The surface this binder covers is helical, with some loop. It lies mostly in the later part of the target's chain, where leucine, isoleucine and methionine side chains sit among lysines, arginines and a few acidic and polar residues. The target is the bacteriophage protein Gp15. A binder here needs apolar side chains for the greasy patches and well-placed charges for the rest. Structures and outcomes alike are computed: a model generates each interface and a calculation scores it, and nothing here is measured.

Target, Gp15: MILLKRLNLSIQIRKKTIYLNNPEYVKIGDKKYKINTDFRIAIECNNIAQDDSIGNTERPLAIIYKLFGDEGLDNPQDWEKLLELGIKYLSLNKDTSGVDKDTEIDMDFNEDMDYIEASFMSDYRIDLTTEKMHWWKFYNLLEGLSNSELGNCCVLNRVRNLRTFDLSQIKDSKERERLAKAKEMVALKSTKKEVKLTKEQEESMRKLDEIIGLKK

Starting binder: MDKENVKKFLEIGEVFIEELEKNPDLSVYLGPEEVKDFFKKFDKNPDEKELKKEVRKLIKLAKKGAKKSEKQDRLLFKEFEKRVKIFLKLL

Structure prediction before any mutation:
Amino acid sequence: MILLKRLNLSIQIRKKTIYLNNPEYVKIGDKKYKINTDFRIAIECNNIAQDDSIGNTERPLAIIYKLFGDEGLDNPQDWEKLLELGIKYLSLNKDTSGVDKDTEIDMDFNEDMDYIEASFMSDYRIDLTTEKMHWWKFYNLLEGLSNSELGNCCVLNRVRNLRTFDLSQIKDSKERERLAKAKEMVALKSTKKEVKLTKEQEESMRKLDEIIGLKK
Amino acid sequence: MDKENVKKFLEIGEVFIEELEKNPDLSVYLGPEEVKDFFKKFDKNPDEKELKKEVRKLIKLAKKGAKKSEKQDRLLFKEFEKRVKIFLKLL
Repeated sequence: MILLKRLNLSIQIRKKTIYLNNPEYVKIGDKKYKINTDFRIAIECNNIAQDDSIGNTERPLAIIYKLFGDEGLDNPQDWEKLLELGIKYLSLNKDTSGVDKDTEIDMDFNEDMDYIEASFMSDYRIDLTTEKMHWWKFYNLLEGLSNSELGNCCVLNRVRNLRTFDLSQIKDSKERERLAKAKEMVALKSTKKEVKLTKEQEESMRKLDEIIGLKK
Repeated sequence: MDKENVKKFLEIGEVFIEELEKNPDLSVYLGPEEVKDFFKKFDKNPDEKELKKEVRKLIKLAKKGAKKSEKQDRLLFKEFEKRVKIFLKLL
């Protein structure tokens, strides 16, 4: 998608709806593809993108299916563009190049959904368990959740702030130990995941080893 | 001699391109057409010095992919880089 697909950015769909910030479809030539815009679909796409048990040929088709349904899958000539536009849609049309890989992750949509639901109820009186919501609206509201250092702070942001809190600021050893236990209680399980190649990627590395003339 | 090493280099390129084409997420960081264009411009009858120069260019492409990638994709580009570096050392 990145360099070669970005050369095709002149074909990228522009919203032409009254609701300019919340896209409902992508356009390729004269054809429109409706986006499945509920925020849960975007979370599922993120899970598919991060699931190393899914093959590299199946992963993009799964994302296309989640975002665009059967109409997306039934038009193979458009798959490259659909994936490019889908990834841009999921990224809120933001340029994510140059993102620092050392950025501390303080939230996971799956592990923290109860905190997210509670925070949307407390801050907005929105019951996410019963409401469909456009992914972009959901993300913007998530970023707008209360996060005052001295005042109102929703439960999600209290958890995120605790996860990233620098314990070296606490001089009292008893208070530091209490906060360390609290940090452990809310620690993300996903950040402990070991990074491994997919099985397809491992096979490609074995092919290279053979070509080069052996490793082990 | 040099023909066998050129053949191996082209085969390495084919594996690299195949992985990029099968993996849309990898194409986000380094498109398969960029690598194909590199090999189209490659003189298939290089002397040893020119072959080493071209191999170093492929190492730079793998480094570019690694720099822009995360998680298992970054690991893949690093593993490509390692192997192309070994190939260069064997030349």

The starting binder is a small helical protein. In its modelled complex, I12 and V15 on helix 1 and L75, L76, F80, R83 and F87 on helix 5 all lean on the target's later helices and loops. R83 also pairs its charge with the target's D209. The design at hand in each round is the template, and an edit joins it only if predicted binding improves.

Q: K68 sits on helix 4 of the binder, just before the loop that leads into helix 5. What happens with K68L, which swaps a long positive side chain for an apolar one?

A: The edit is predicted to be strongly advantageous, and L68 joins the template. K68 has only a slight contact with the target's K101. In a shifted pose, L68 packs against the target's R176 and E177, and its backbone hydrogen-bonds to R176. Elsewhere, the binder's E18 gains a salt bridge with the target's K207. A likely reason is that an uncharged, apolar side chain packs here more easily than a lysine does.

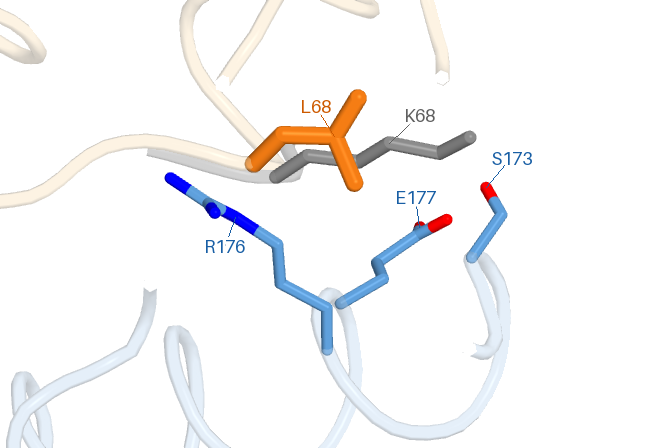
Close-up of K68L with the old side chain gray, the new one orange and the target's S173, R176 and E177 blue, the old binder laid onto the new pose. Here and below, any dashes link polar atoms that lie close in one sampled model; the text counts only contacts that most of the models share.

Q: Helix 5 carries L76 near its start and L90 near its end. How does the template respond to L76N + L90W?

A: Predicted binding is much weaker, so the template stays as it is. L76 packs on the target's Q201 and M205; N76 keeps Q201, touches L197 and loses M205. W90 gains packing on the target's I212 and L214, where L90 has little contact. The pose shifts, and the binder's D25 loses its salt bridge with the target's R176. Polar asparagine is probably a poor partner for apolar M205, though the pair cannot be separated.

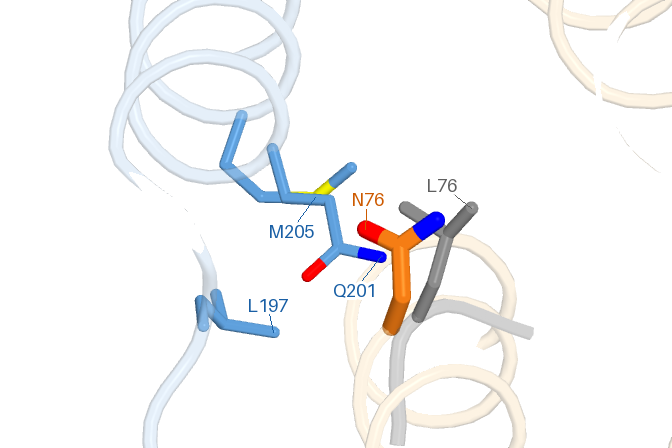
Close-up of L76N with the target's L197, Q201 and M205, the old binder laid onto the new pose.

Q: E70 lies in the loop before helix 5, and F87 lies late in that helix. What does E70D + F87L do?

A: The pair is tolerated: the calculation sees almost no change, and neither edit is kept. D70 repeats what E70 does, packing on the target's L167 and K183 and forming a salt bridge with K183. L87 loses the packing of F87 on the target's I212, but the binder's R83 now packs there. That substitution may be why the loss costs so little.

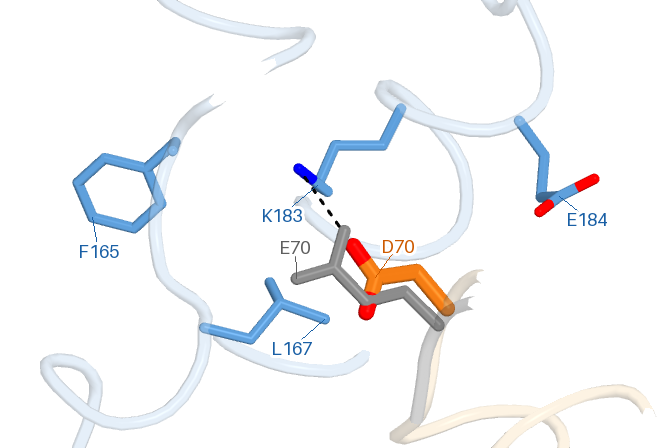
Close-up of E70D with the target's F165, L167, K183 and E184.

Q: E18 is on helix 1 and L75 is near the start of helix 5. Does E18V + L75M help or hurt?

A: The calculation disfavors this round, and the template holds. V18 has no steady contact, so the salt bridge between E18 and the target's K207 is gone. M75 packs on the target's V195, K196 and L197 just as L75 does. Valine carries no charge to offer K207, but the contacts do not show whether that, or the change at 75, accounts for the decline.

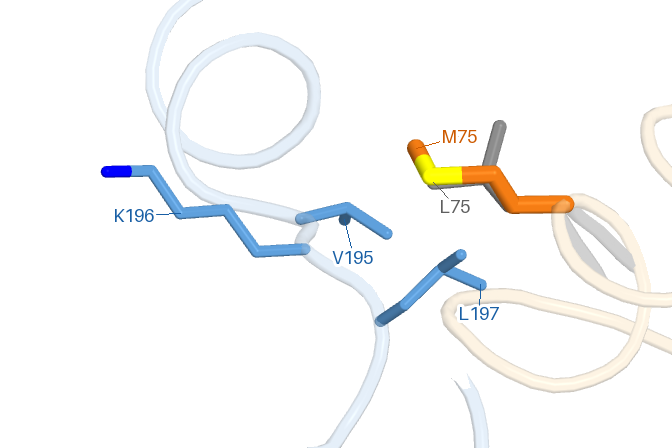
Close-up of L75M with the target's V195, K196 and L197.

Q: G31 sits in the loop after helix 2, and F80 sits midway along helix 5. What follows from G31S + F80L?

A: The outcome is predicted to be severely damaging, and both edits are dropped. Residue 31 has no steady contact before or after. F80 packs on the target's M205 and L208, while L80 keeps only M205. Contacts from the binder's I12, E18 and D25 also disappear. The smaller, non-aromatic leucine probably covers this apolar patch less well, although G31S is not tested alone.

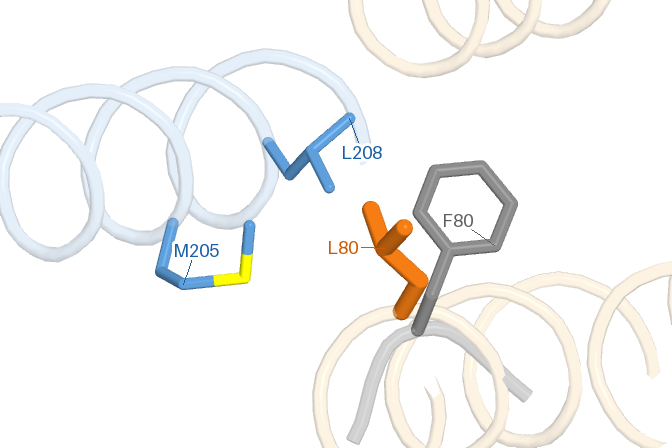
Close-up of F80L with the target's M205 and L208.

Q: Y29 is on the short helix 2, and E70 is in the loop before helix 5. What does Y29H + E70D bring?

A: Predicted binding is stronger, and both edits enter the template. The Y29 side chain hydrogen-bonds to the backbones of the target's I170 and K171. H29 keeps the bond to I170, adds one to S173, and still packs on K171 and R176. D70 preserves the contacts of E70, including the salt bridge with the target's K183. Histidine, smaller than tyrosine yet still polar, may suit this mixed pocket, but the gain belongs to the pair.

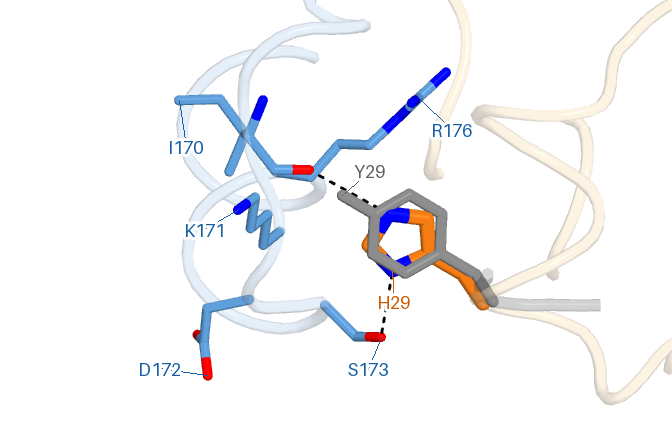
Close-up of Y29H with the target's I170, K171, D172, S173 and R176.

Q: E18 on helix 1 comes up again, this time alone. What does E18Q do?

A: It is tolerated, with predicted binding about level, so the template keeps E18. The salt bridge with the target's K207 gives way to a slight contact, as expected when a neutral side chain replaces a negative one. This single edit suggests that the salt bridge is not essential, which leaves the decline with E18V + L75M without a clear explanation.

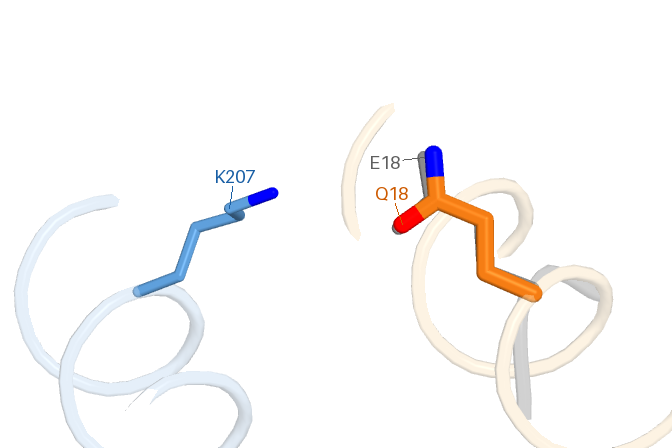
Close-up of E18Q with the target's K207.

Q: E19 is the next residue on helix 1, and D70 is in the loop before helix 5. How does E19S + D70E fare?

A: The calculation strongly disfavors it, and the template is unchanged. E19 hydrogen-bonds to the target's S204; S19 has only a slight contact there. E70 packs on the target's L167 and K183 and keeps the K183 salt bridge, so position 70 looks much the same. The binder's L26 also loses its packing on the target's R176. Serine is shorter than glutamate and may not reach S204 well, but the two edits remain tied together.

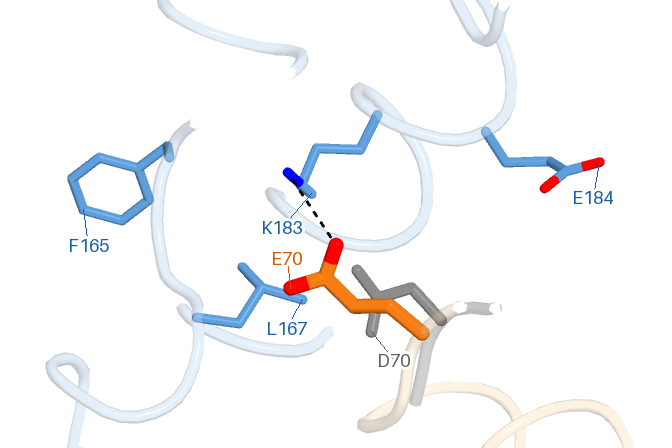
Close-up of D70E with the target's F165, L167, K183 and E184.

Q: H29 is on helix 2 and L68 on helix 4. What if H29Y restores the original tyrosine while L68E brings in a negative charge?

A: Predicted binding drops sharply, and the template stands. H29 leaves its contacts with the target's I170, K171, S173 and R176, and Y29 packs on the target's R6 instead. L68 gives up S173, R176 and E177, leaving E68 with slight contacts to R6 and K101. The binder's D25 and L26 let go of the same region. Both positions lose their footing together, so the contacts cannot say which edit starts the change.

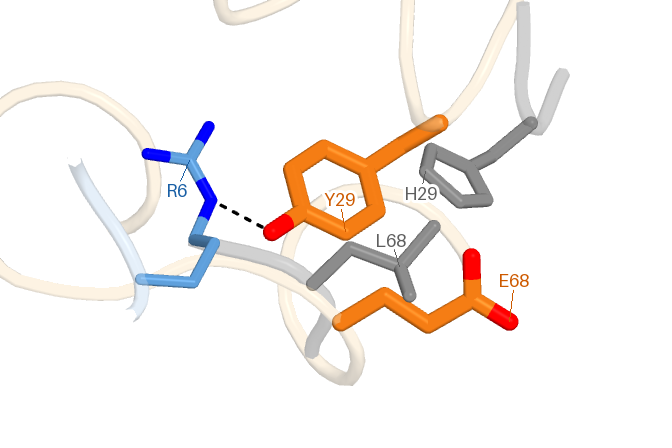
Close-up of H29Y and L68E with the target's R6, the old binder laid onto the new pose.

Q: F87 is near the end of helix 5. Does a larger aromatic ring, F87W, change the picture?

A: Hardly at all: the edit is tolerated, and F87 stays. W87 packs on the target's I212 as F87 does. The binder's R83 gains contact with I212, while L26 loses its packing on the target's R176. Both rings are largely apolar, which probably explains why either one suits this isoleucine.

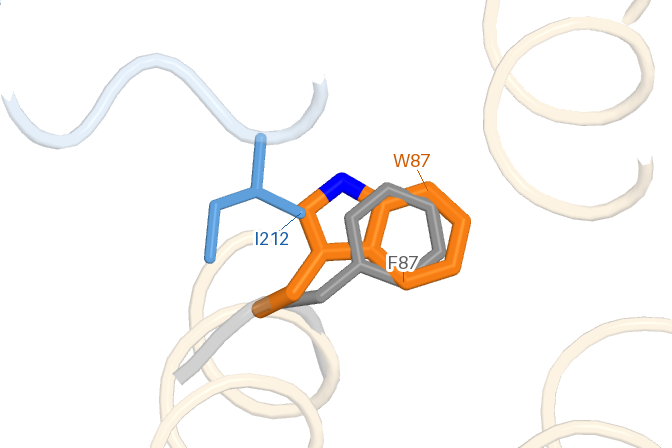
Close-up of F87W with the target's I212.

Q: V15 faces the target from helix 1, and L68 sits on helix 4. What does V15I + L68E do?

A: This combination is predicted to be heavily damaging and is not adopted. I15 keeps the target's K207 and L208 and adds S204. E68 also looks busy: it packs on the target's S173, R176 and E177, hydrogen-bonds to S173 and forms a salt bridge with R176. Yet its backbone bond to R176 is lost, and the binder's D25 loses its own salt bridge with R176. One charge pair may simply be replacing another, though V15I could also contribute.

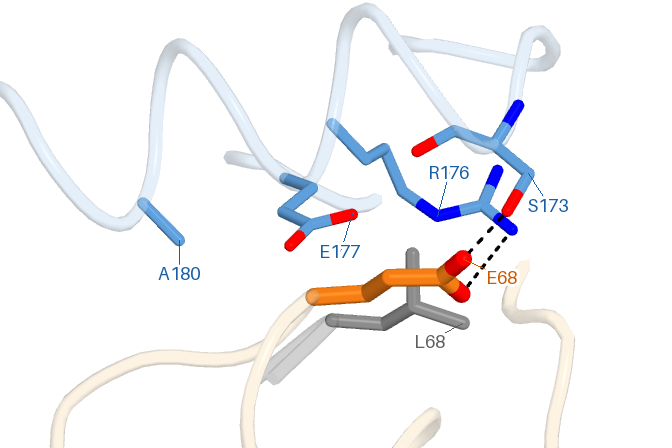
Close-up of L68E with the target's S173, R176, E177 and A180.

Q: E11 is on helix 1, and L76 is near the start of helix 5. What is the effect of E11Q + L76P?

A: Predicted binding is weaker, and the template remains. Q11 still packs on the target's I211, as E11 does. P76 holds the target's L197 and Q201 but loses M205, and the binder's F80 loses M205 as well. The bond between the binder's D73 and the target's Q201 also goes. Proline is smaller than leucine and generally fits poorly inside a helix, so it is a plausible cause, but not an isolated one.

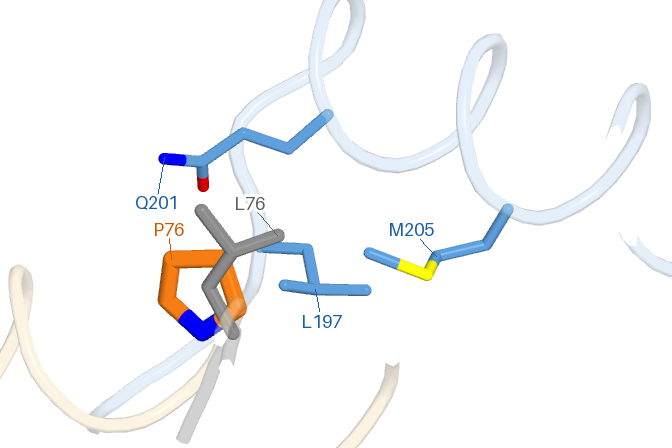
Close-up of L76P with the target's L197, Q201 and M205.

Q: F80 and F87 both lie on helix 5. Can F80M + F87Y stand in for the two phenylalanines?

A: The calculation rates this far below the template, which does not change. Locally little is lost: M80 still packs on the target's M205 and L208, and Y87 on I212. The pose shifts, however, and contacts from the binder's I12 and D25 vanish, including D25's salt bridge with the target's R176. Losing the aromatic ring at 80 may matter, but the local contacts do not explain so large a drop.

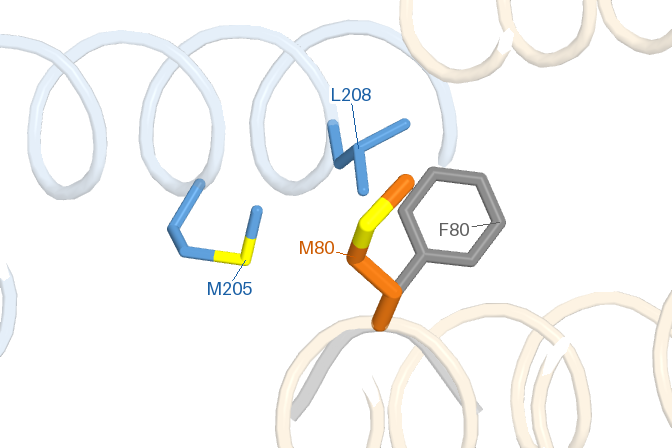
Close-up of F80M with the target's M205 and L208, the old binder laid onto the new pose.

Q: K8 is early in helix 1, and F80 is midway along helix 5. What does K8P + F80Y do?

A: The pair is predicted to be tolerated, with no real gain, so neither edit is carried forward. P8 has only a slight contact with the target's I211, where K8 packs. Y80 packs on the target's M205 and L208, just as F80 does. Tyrosine keeps an aromatic ring of similar size, a likely reason the patch accepts it.

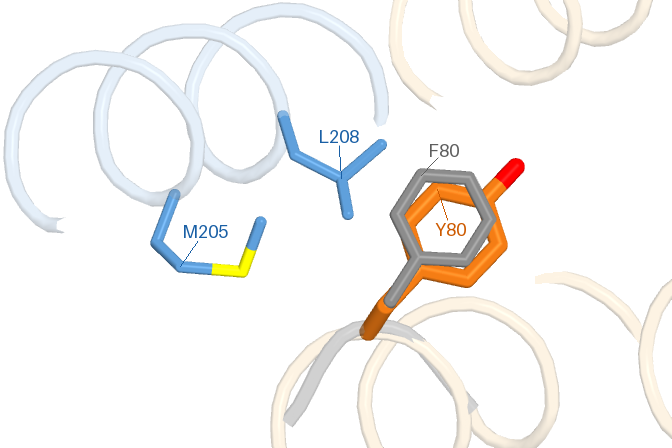
Close-up of F80Y with the target's M205 and L208.

Q: H29 on helix 2 and D70 in the loop before helix 5 change together. What does H29Y + D70N lead to?

A: It leads to much weaker predicted binding, and both residues stay as they are. Y29 finds no steady contact, losing the target's I170, K171, S173 and R176. N70 leaves L167 and K183 and packs on the target's D52. The pose shifts, taking the contacts of the binder's D25 and L26 with it. Asparagine has no charge with which to pair K183, which may contribute, but the loss is shared with H29Y.

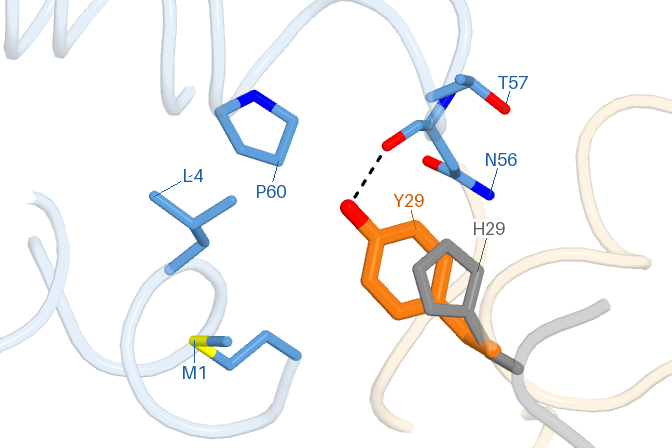
Close-up of H29Y with the target's M1, L4, N56, T57 and P60, the old binder laid onto the new pose.

Q: K8, early in helix 1, is now trimmed on its own. What does K8A do?

A: Almost nothing, by this calculation: the edit is tolerated, and the template keeps K8. The lysine packs on the target's I211, while the much smaller alanine has only a slight contact. The lysine's reach over I211 therefore seems to add little.

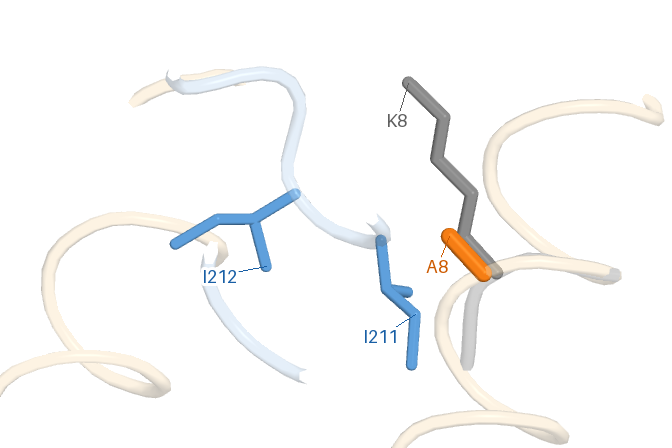
Close-up of K8A with the target's I211 and I212.

Q: V15 is on helix 1, and S69 opens the loop after helix 4. How does V15H + S69V turn out?

A: The round is disfavored, and the template is kept. H15 hydrogen-bonds to both the side chain and the backbone of the target's S204 and packs on S204 and L208, but it loses V15's packing on K207. V69 has only slight contacts, much like S69. The binder's I12 loses the target's I211, and L26 loses R176. Polar histidine may suit this partly apolar spot less well than valine, despite its new bonds.

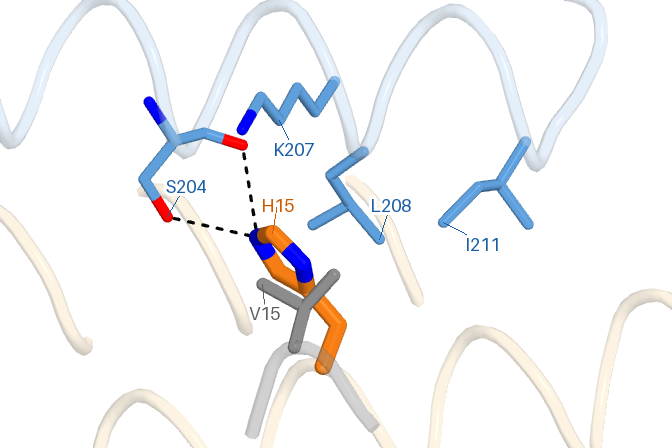
Close-up of V15H with the target's S204, K207, L208 and I211.

Q: E19 is on helix 1 and K67 on helix 4. What does E19V + K67T do?

A: It is predicted to be strongly damaging, and neither edit is taken up. V19 has only a slight contact with the target's S204, where E19 forms a hydrogen bond. T67 has no steady contact, while K67 packs on the target's E177. The pose shifts, and the binder's D25 loses its salt bridge with the target's R176. Valine's side chain cannot hydrogen-bond, and threonine is shorter and uncharged, so either edit could contribute.

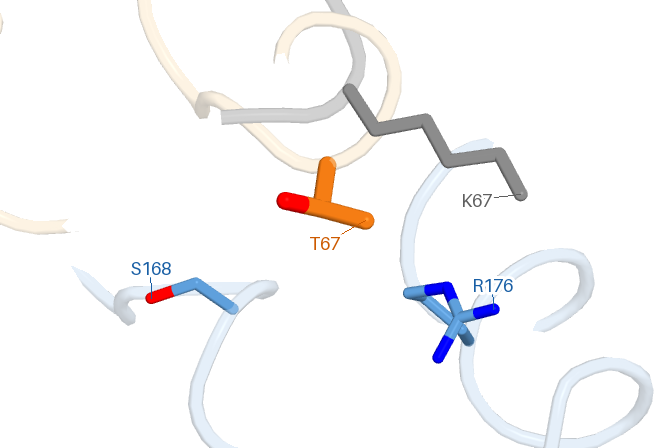
Close-up of K67T with the target's S168 and R176, the old binder laid onto the new pose.

The overall best design is the starting binder with K68L + Y29H + E70D, and its predicted binding is far stronger than the start's.

Final binder: MDKENVKKFLEIGEVFIEELEKNPDLSVHLGPEEVKDFFKKFDKNPDEKELKKEVRKLIKLAKKGAKLSDKQDRLLFKEFEKRVKIFLKLL

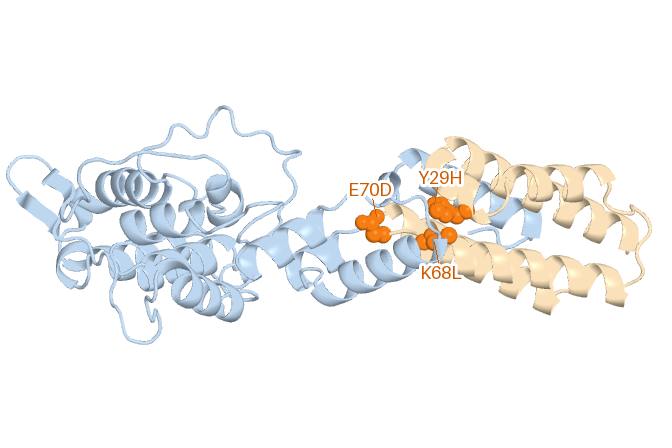
The whole final complex, with the target pale blue, the binder pale orange and the side chains that differ from the start shown as orange spheres.

What does this target want from a binder? The predictions favor an apolar side chain at 68, over the target's S173, R176 and E177. Leucine is the clearest single gain, and both rounds that put glutamate there fare badly, though always with a second edit. Nearby, they favor histidine at 29, and a negative charge at 70 to pair with the target's K183. Aspartate and glutamate make the same contacts at 70, and neither position is tested alone.

On helix 5, an aromatic ring at 80 appears to suit the target's M205 and L208: tyrosine is tolerated there, while the rounds with leucine or methionine score far worse. Leucine at 76 looks preferable to asparagine or proline. Position 87, facing I212, is more forgiving and accepts tryptophan. On helix 1, glutamate at 19 is worth keeping for its bond to S204, and valine at 15 looks safer than histidine. Positions 8 and 18 leave some freedom, since K8A and E18Q change little.

The predictions advise against polar replacements on the apolar patches, and against edits that accompany the loss of D25's contacts with the target's S168 and R176. They also caution against counting bonds alone: E68 and H15 both gain hydrogen bonds in rounds that end up worse. Where edits came together, these lessons remain provisional until each is tried alone.